The target was the PDZ domain of PDZ domain-containing protein 9 from Bos taurus.

Target sequence: QTKLTVGSMGLGLIIIQHGPYLQISHLITKGAAARDGTLQPGDVLISVGYANVLGYTLREFLKLLQHITIGTILQIKVYR

Starting antibody Fv, numbered sequentially along each chain: VH: EVKLEESGGGLVQPGGSMKLSCAASGFTRNNYFIDWVRQSPEKGLEWVAEIIVYFLYTAIHYAESVKGRFTVSRDDSKSSVYLQMNSLRAEDTGIYYCSGTPYKYWGQGTLVTVSA VL: QVVLTQSPGIMSASPGEKVTITCSASSSVLLLYWFQQKPGTSPKLWIYSASTLASGVPARFRGSGSGTSYSLTISRMEAEDAATYYCQQSSSTPDTFGGGTKLEIK

Predicted starting complex, target first:
């Protein structure tokens, strides 16, 4: 897990739907996740902040992220 | 700064067609949501359609009541999203809003009246 | 689709009164929004993710709930709070709205 600060490009993650799970596909160059260095492509999202996102569709997850204020620090838990 | 402005509403007869525009500025080109929402005294607020753009992922969804009759499209060079409405019915009458990111920003609305 | 039922449909409150508006969902939802709308204006996002106040919303507002039961509470009614309030879910397609609660000042 790690803590990321939401920037102008959000968390700097590109997420895909892989079956029932949300999986990191890419890290955006110079984005928050890339600068942090902990997360990697293939990681499966478990939680973002207080939200357990297991069982979320990509649509639901993307809608959740759109309301998060720039500067917010979010704890990210993944399964590798 | 995000700004949304709807246009294209007016009076149309049942069975007719109309195209609404949503001029959207201040959005990130590869990461935005635009929802069409309509409002009438009888049905209140009703979600109509959405377009989700997230890098290579693009999805468009429609309310069942408008599937097959309405089409959402976009023109990124004009920073615009469109709602093409065909086979209009009286129950499609209402104020149509475009809303972004999602529902955080709302335009002023454009009135569509479907009446014989 | 998820049906959202708001209660009451209309109510009045005196200045300083506590107000509670409820939103009941026909099945469990995760993304629950509240909107405020005054006559002649567009809806304004008021509360998102069930409990987070949108920018500029007075601290006297509170959102709470989970699953199928949600509420919007005003700790002390003010005249400017008179409006229609809508709940909305975005957890499953299609997005759906509640029927609204018209809150009037006495």
């Amino acid at each position: 897990q790690t803590k990321l600060t939401v920037g102008s490009m959000g968390l700097g993650l590109i997420i895909i739907q892989h079956g029932p799970y949300l999986q990191i596909s890419h890290l955006i160059t110079k984005g928050a996740a890339a600068r942090d260095g902990t997360l990697q492509p293939g990681d499966v999202l478990i939680s973002v902040g207080y939200a357990n996102v297991l069982g979320y569709t990509l649509r639901e997850f993307l809608k959740l992220l759109q309301h998060i204020t720039i500067g917010t620090i979010l704890q990210i838990k993944v399964y590798r | 700064e995000v700004k949304l402005e709807e246009s294209g509403g007016g009076l149309v007869q049942p069975g007719g067609s109309m195209k609404l525009s949503c001029a959207a500025s201040g959005f990130t080109r590869n990461n935005y949501f635009i929802d069409w929402v309509r409002q009438s005294p009888e049905k209140g607020l009703e979600w109509v359609a959405e377009i989700i753009v997230y890098f290579l992922y693009t999805a468009i969804h429609y309310a069942e009541s408008v599937k097959g009759r309405f089409t959402v499209s976009r023109d990124d060079s004009k920073s615009s999203v469109y709602l093409q409405m065909n086979s209009l019915r009286a129950e499609d009458t209402g104020i149509y809003y475009c809303s972004g990111t999602p529902y955080k920003y709302w335009g002023q609305g454009t009135l569509v009246t479907v009446s014989a | 689709q998820v049906v959202l039922t708001q209660s009451p449909g209309i109510m009045s409150a005196s200045p300083g009164e506590k107000v509670t508006i409820t939103c009941s969902a026909s099945s469990s939802v995760l993304l629950l929004y509240w909107f405020q709308q005054k006559p002649g204006t567009s809806p304004k996002l008021w509360i998102y993710s069930a409990s987070t106040l949108a920018s500029g919303v007075p601290a006297r507002f509170r959102g709470s709930g989970s699953g199928t039961s949600y509420s919007l509470t005003i700790s002390r009614m003010e005249a400017e709070d008179a409006a229609t309030y809508y709940c909305q879910q975005s957890s499953s397609t299609p997005d759906t709205f509640g029927g609204g609660t018209k809150l009037e000042i006495k």

All structures and binding outcomes described here were computed rather than measured.

## Design 1

The first swap, VL p.Thr93Leu, replaced a CDR-L3 threonine that hydrogen-bonded to the target's Arg59. Predicted binding was stronger, and this design became the parent sequence. Leu93 packed against Arg59 instead, while VL Ser91 gained contact with target Glu60. Arginine has a hydrocarbon stem beneath its charged tip, and covering it may have been worth more than the hydrogen bond.

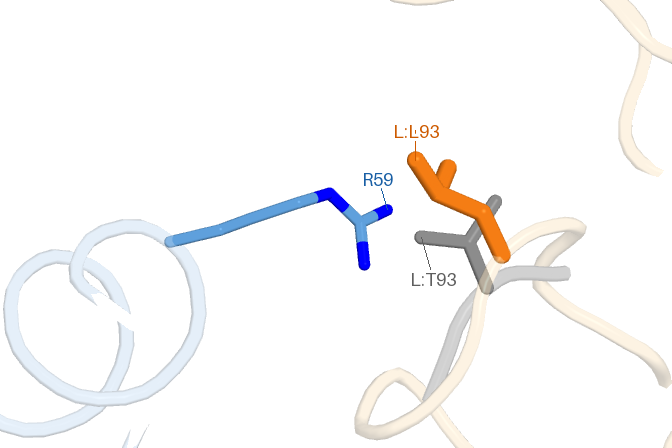
VL p.Thr93Leu beside Arg59, with the old side chain in gray, the new one in orange and the target in blue. The close-ups each come from a single predicted structure, whose polar contacts are dashed; the description keeps to bonds found in a majority of the models.

## Design 2

VH p.Phe33Trp, VH p.Phe55Trp and VL p.Leu30Ser were made together. On the target, Phe33 had lain against Leu62, Lys63 and Gln66, Phe55 against Ile14 and Ile28, and Leu30 against Tyr56. The design underperformed in silico and was discarded. Trp33 lost Gln66, and Trp55 reached no new partner. Ser30 traded Tyr56 for a hydrogen bond to Glu60, which VL Ser91 released. Lost packing may have outweighed the polar gains.

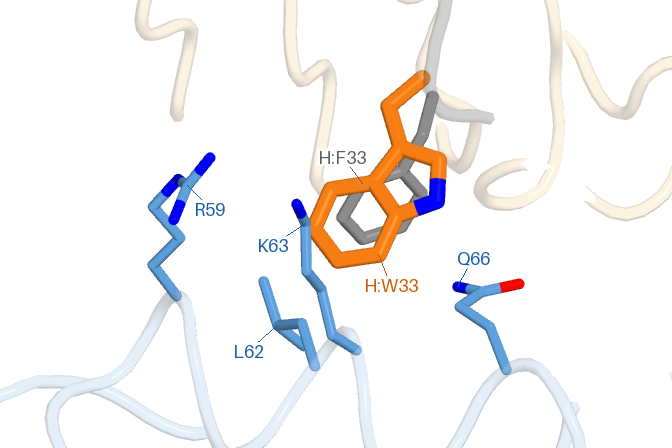
VH p.Phe33Trp with target Arg59, Leu62, Lys63 and Gln66.

## Design 3

VH p.Asn30Ser altered a CDR-H1 residue with no lasting target contact. Predicted binding was essentially unchanged, so the parent sequence stayed. Ser30 also made no steady contact. Neighbouring VH Asn31 lost its hydrogen bond to target Gln66, which suggested that this bond contributed little.

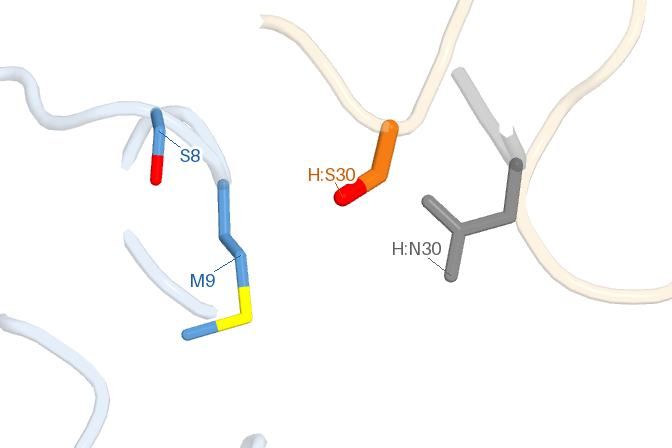
VH p.Asn30Ser near target Ser8 and Met9, with the earlier binder superposed on the new pose.

## Design 4

This design combined VH p.Glu50Thr, VH p.Ile52Tyr and VL p.Leu31Trp. Glu50 had formed salt bridges with target Arg59 and Lys63, Ile52 had rested on Arg59, and Leu31 on Glu60 and Lys63. Predicted binding was far weaker, and the swaps were dropped. No reliable binding arrangement emerged. Removing a complementary charge and crowding the target's helix with larger rings were both plausible causes.

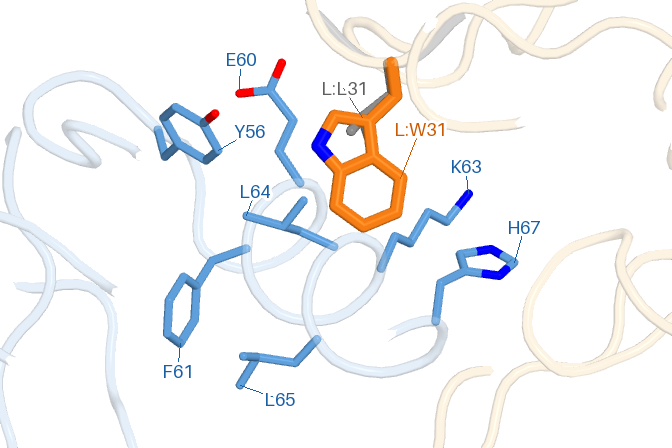
VL p.Leu31Trp overlaid on the parent's pose, near target Tyr56, Glu60, Lys63, Leu64 and His67.

## Design 5

VH p.Phe33His and VH p.Ile52Asp accompanied the framework swap VL p.Tyr48Asn. Phe33 had covered target Leu62, Lys63 and Gln66, Ile52 had met Arg59, and Tyr48 had met His67. The design underperformed badly in silico and was set aside. Asn48 retained His67, but His33 and Asp52 only grazed the target, and VL Tyr33 lost its hydrogen bond to His67. Despite its charge, Asp52 did not pair with Arg59, so this patch may have needed nonpolar cover.

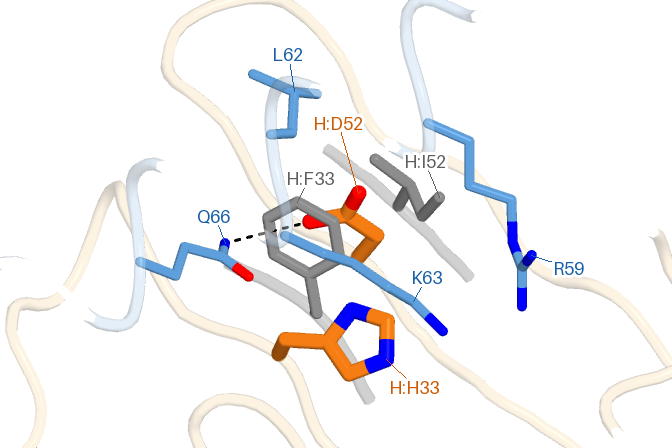
VH p.Phe33His and p.Ile52Asp with target Arg59, Leu62, Lys63 and Gln66.

## Design 6

The next swaps were VH p.Phe55Asn, p.Thr58Pro and p.Pro102Thr. Phe55 had touched target Ile14 and Ile28, Thr58 had no steady partner, and Pro102 in CDR-H3 had lain against Lys63, Gln66 and His67. This combination outperformed the parent sequence in silico and replaced it. Thr102 kept proline's partners and added a backbone hydrogen bond to His67. Asn55 touched only Ile14, and Pro58 remained out of contact. A better-seated CDR-H3 might have offset the reduced packing by CDR-H2, although no swap was isolated.

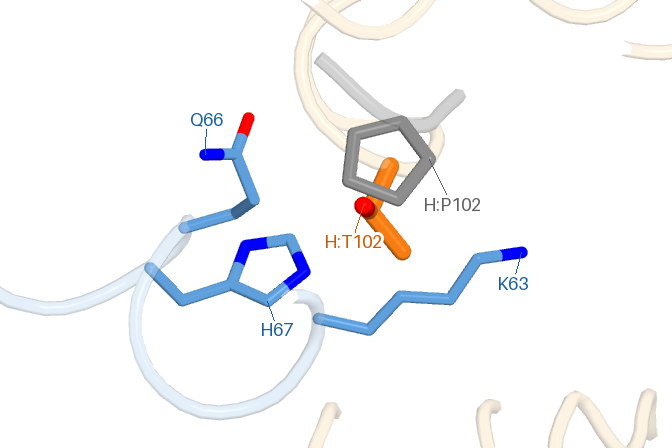
VH p.Pro102Thr with target Lys63, Gln66 and His67.

## Design 7

VH p.Asn30Ser returned alongside VH p.Leu56Gly and VL p.Leu30His. Of the old residues, only VL Leu30 had steady contacts, with target Tyr56 and Glu60. The design performed on a par with the parent sequence in silico and was not adopted. His30 preserved both contacts and hydrogen-bonded to Glu60, Ser30 made a backbone-to-backbone bond with target Ser8, and Gly56 remained uninvolved. These additions brought no net gain, perhaps because exposed hydrogen bonds compete with water.

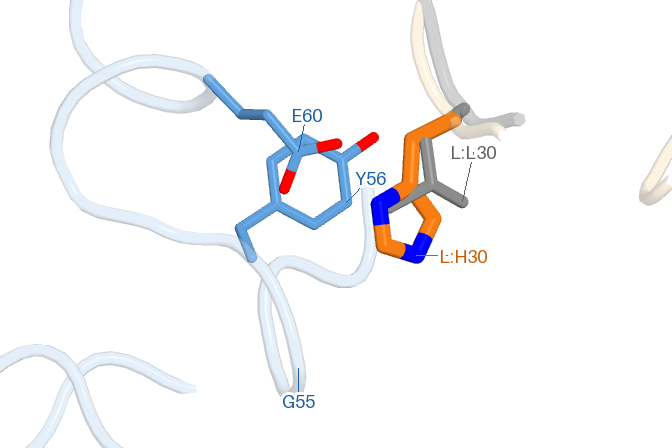
VL p.Leu30His with target Gly55, Tyr56 and Glu60.

## Design 8

VH p.Glu50Ile, VL p.Tyr33Asn and VL p.Leu93Ser were introduced next. Glu50 had paired with target Arg59 and Lys63, Tyr33 had brushed Lys63 and His67, and Leu93 had covered Arg59. Much weaker predicted binding left the parent sequence in place. The complex could not be modelled with confidence. As in design 4, the Glu50 carboxylate had been removed, implicating charge pairing without isolating it.

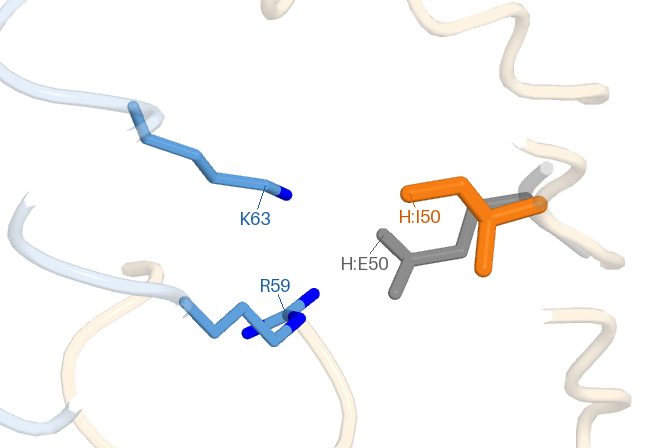
VH p.Glu50Ile overlaid on the parent's pose, with target Arg59 and Lys63.

## Design 9

VH p.Ile52Leu and VL p.Leu93Val changed residues packed against target Arg59, while VL p.Leu30Lys changed one against Tyr56 and Glu60. Predicted binding hardly moved, and the parent sequence was retained. Val93 and Lys30 kept the same partners, although Lys30 formed no salt bridge with Glu60. Leu52 left Arg59 and skimmed Leu62. VH Tyr54 lost a backbone bond to the target as VH Phe33 gained one. Preserving hydrocarbon at all three positions may explain the tolerance.

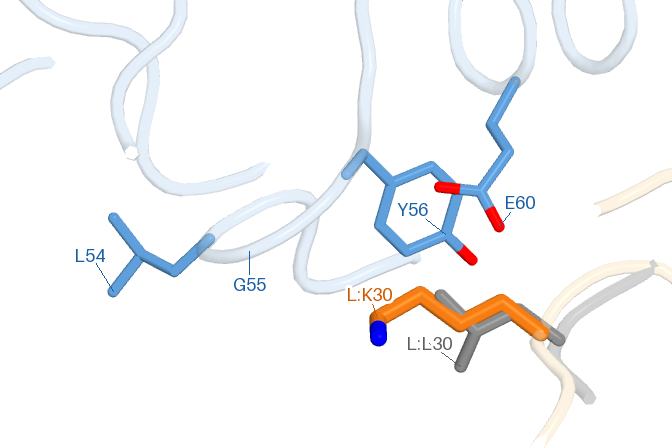
VL p.Leu30Lys with target Leu54, Gly55, Tyr56 and Glu60.

## Design 10

VL p.Leu30His was now joined by VH p.Tyr57Lys and VL p.Thr52Asn. Leu30 had touched target Tyr56 and Glu60, whereas Tyr57 and Thr52 had no persistent contact in the parent. Predicted binding was stronger, making this the new parent sequence. His30 again added a hydrogen bond to Glu60, and VL Leu31 reached target Leu64. Neither Lys57 nor Asn52 engaged the target. Because the same histidine had accompanied no gain in design 7, the contacts did not fully explain the improvement.

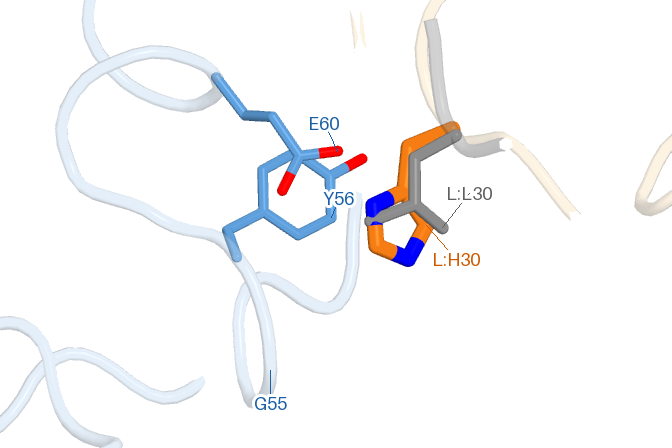
VL p.Leu30His beside target Gly55, Tyr56 and Glu60.

## Design 11

This design carried VH p.Tyr54Thr, VH p.Lys104Tyr and VL p.Leu93Gln. Tyr54 had hydrogen-bonded to the backbone of target Ile15 and packed against Leu62. Lys104 had grazed His67, and Leu93 had covered Arg59. It fell far short of the parent sequence in silico and was abandoned. Tyr104 packed against His67, Gln93 kept Arg59, and VH Arg29 found new partners. However, Thr54 lost contact, as VH Ile52 and Asn55 did with Arg59 and Ile14. Threonine was probably too short to anchor CDR-H2.

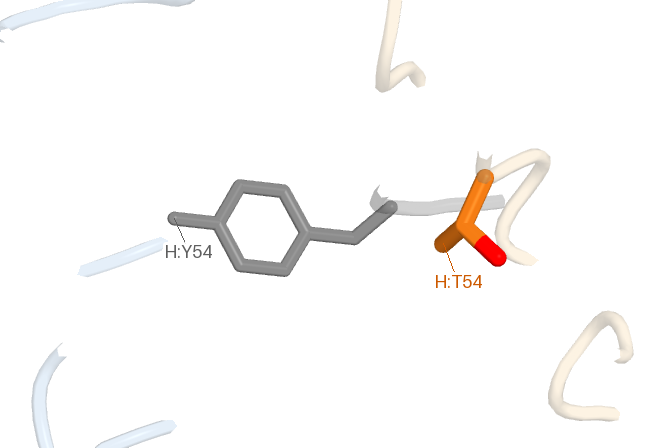
VH p.Tyr54Thr, with the earlier binder superposed on the new pose and no target residue close enough to draw.

## Design 12

The swaps here were VH p.Ile52Gln, VL p.His30Met and VL p.Ser92Tyr. Ile52 had packed against target Arg59, which Ser92 only brushed, and His30 had engaged Tyr56 and Glu60. Predicted binding was much weaker, so none was kept. Gln52 merely skimmed Leu62, Met30 retained only Tyr56, and Tyr92 found no partner. VH Tyr54 and Asn55 also lost their contacts, suggesting that a polar residue at VH 52 may have unsettled the loop.

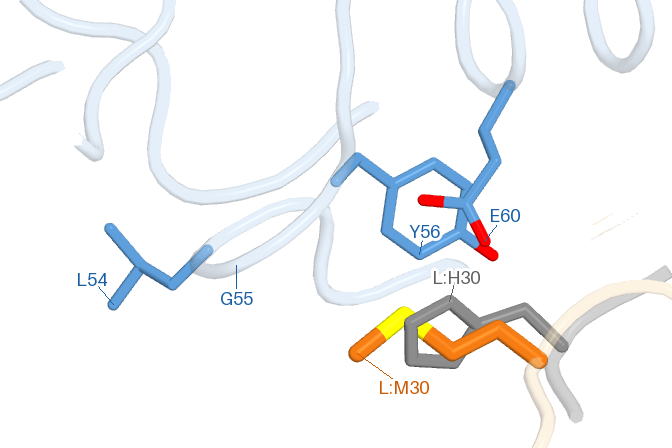
VL p.His30Met with target Leu54, Gly55, Tyr56 and Glu60.

## Design 13

VH p.Asn55Ile, VH p.Lys104Arg and VL p.Leu31Ser were combined. Asn55 had touched target Ile14, Lys104 had lightly met His67, and Leu31 had packed against Glu60 and Leu64. The design underperformed by a wide margin in silico and was rejected. Arg104 bonded to the His67 backbone and VH Asp35 paired with target Lys63, but Ile55 scarcely reached Ile14 and Ser31 lost contact. The polar gains apparently could not replace the packing.

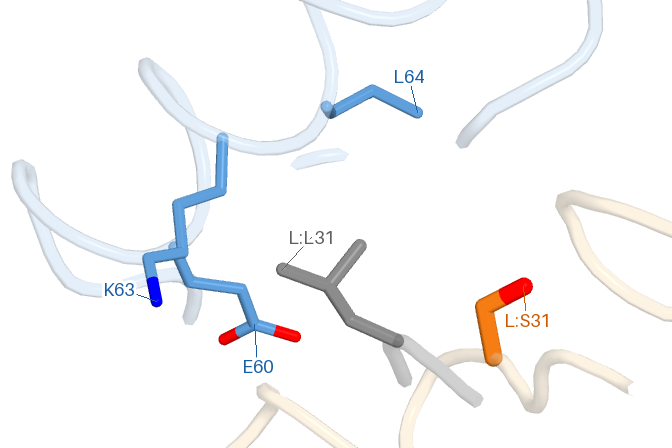
VL p.Leu31Ser with target Glu60, Lys63 and Leu64.

## Design 14

VH p.Tyr54Leu was made with VL p.Tyr48Asp and VL p.Ser91Glu. Tyr54 had engaged the target's Ile15 backbone and Leu62, Tyr48 had rested on His67, and Ser91 had hydrogen-bonded to Glu60. The parent sequence remained, as predicted binding was far weaker. No dependable model of the complex resulted. Leucine lacks tyrosine's hydroxyl, aspartate lacks its ring, and Glu91 may have repelled Glu60, so any of the swaps could have contributed.

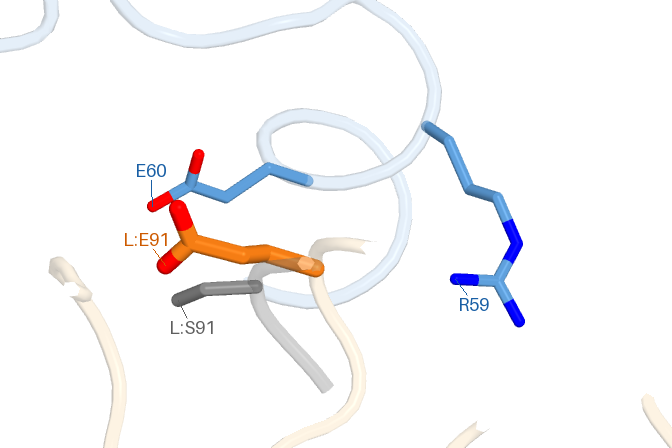
VL p.Ser91Glu overlaid on the parent's pose, with target Arg59 and Glu60.

## Design 15

VH p.Asn55Gly accompanied two reversions, VH p.Thr102Pro and VL p.Leu93Thr. Asn55 had contacted target Ile14, Thr102 had contacted Lys63, Gln66 and His67, and Leu93 had contacted Arg59. The design underperformed in silico and was not carried forward. Gly55 lost contact, and Thr93 returned to hydrogen bonding with Arg59. Pro102 kept every contact, including the backbone bond to His67, which therefore did not require threonine. Given design 1, losing Leu93 probably contributed.

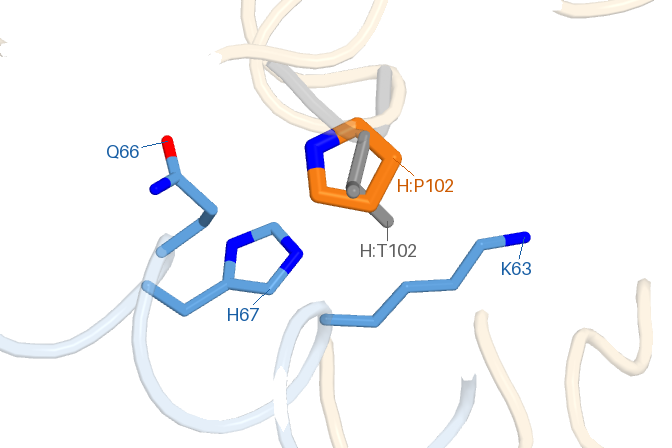
VH p.Thr102Pro with target Lys63, Gln66 and His67.

## Design 16

The single swap VL p.Leu31Asp replaced the CDR-L1 leucine lying against target Glu60 and Leu64. Predicted binding was weaker, and the leucine was kept. Asp31 only brushed Leu64, and VL Ser91 lost its packing against Glu60, although VH Asp35 paired with target Lys63. A short, negative side chain was probably ill suited to a site between a leucine and a glutamate.

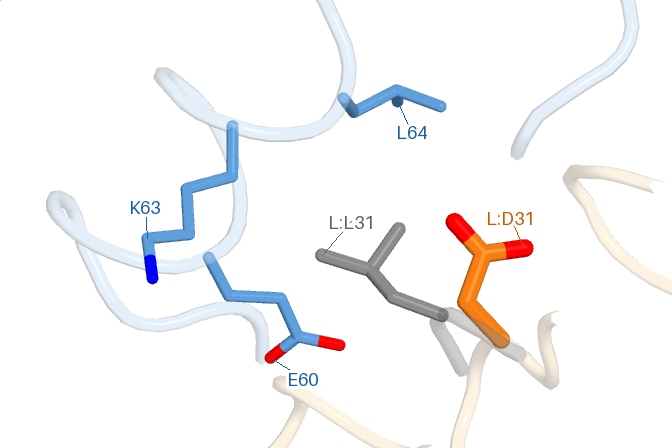
VL p.Leu31Asp with target Glu60, Lys63 and Leu64.

## Design 17

VL p.Ser90Gly removed the side chain of a CDR-L3 residue that made a backbone hydrogen bond to target Arg59. No appreciable difference appeared in silico, and the parent sequence stood. Gly90 kept that bond and added one to Lys63, while VH Glu50 lost its Lys63 salt bridge and VL Leu31 shifted from Leu64 to Lys63. The position seemed to act mainly through its backbone.

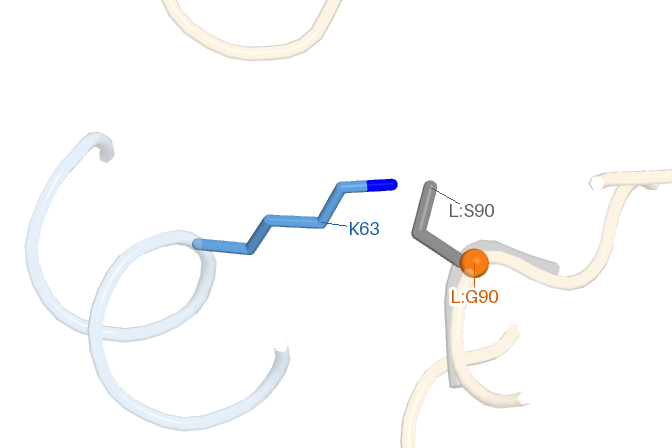
VL p.Ser90Gly with target Lys63.

## The final design

Design 10 was the best overall. It carried VH p.Phe55Asn, p.Tyr57Lys, p.Thr58Pro and p.Pro102Thr, with VL p.Leu30His, p.Thr52Asn and p.Thr93Leu. Its predicted binding was far stronger than that of the starting Fv, and its interface was modelled with moderate confidence.

Final sequence: VH: EVKLEESGGGLVQPGGSMKLSCAASGFTRNNYFIDWVRQSPEKGLEWVAEIIVYNLKPAIHYAESVKGRFTVSRDDSKSSVYLQMNSLRAEDTGIYYCSGTTYKYWGQGTLVTVSA VL: QVVLTQSPGIMSASPGEKVTITCSASSSVHLLYWFQQKPGTSPKLWIYSASNLASGVPARFRGSGSGTSYSLTISRMEAEDAATYYCQQSSSLPDTFGGGTKLEIK

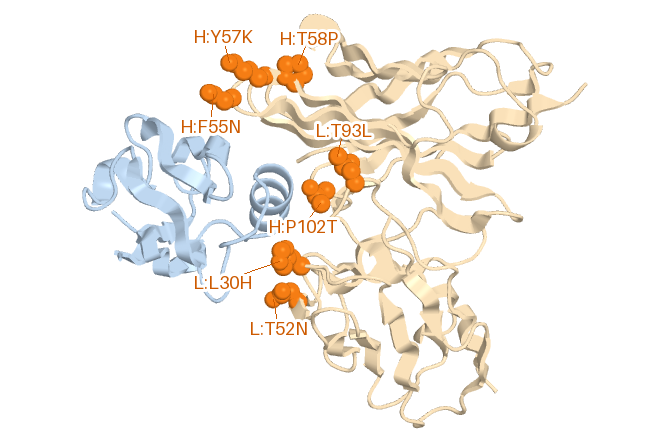
The final complex, with the target in pale blue, the binder in pale orange and side chains that differ from the start as orange spheres.

The predictions favored a binder that met the target's helix from Arg59 to His67 with both charge and nonpolar cover. Acidic VH Glu50 and VL Asp95 paired with Arg59 and Lys63, while aliphatic VH Ile52 and VL Leu93 packed against Arg59. Aromatic VH Phe33 covered Leu62, Lys63 and Gln66. VH Thr101 and Thr102 supplied backbone bonds to His67, which VL Tyr33 and Tyr48 also contacted. Target Glu60 was met by hydrogen-bonding VL His30 and Ser91 and by nonpolar VL Leu31, which also reached Leu64. VH Tyr54 had the length and polarity to link Leu62 with the Ile15 backbone.

Single swaps gave the clearest guidance, favoring leucine over threonine at VL 93 and over aspartate at VL 31. Combined swaps argued more tentatively against removing VH Glu50 or Tyr54, placing polar or bulky residues at VH 52, or setting another acid beside target Glu60. Extra hydrogen bonds generally did not strengthen predicted binding when they came at the cost of packing.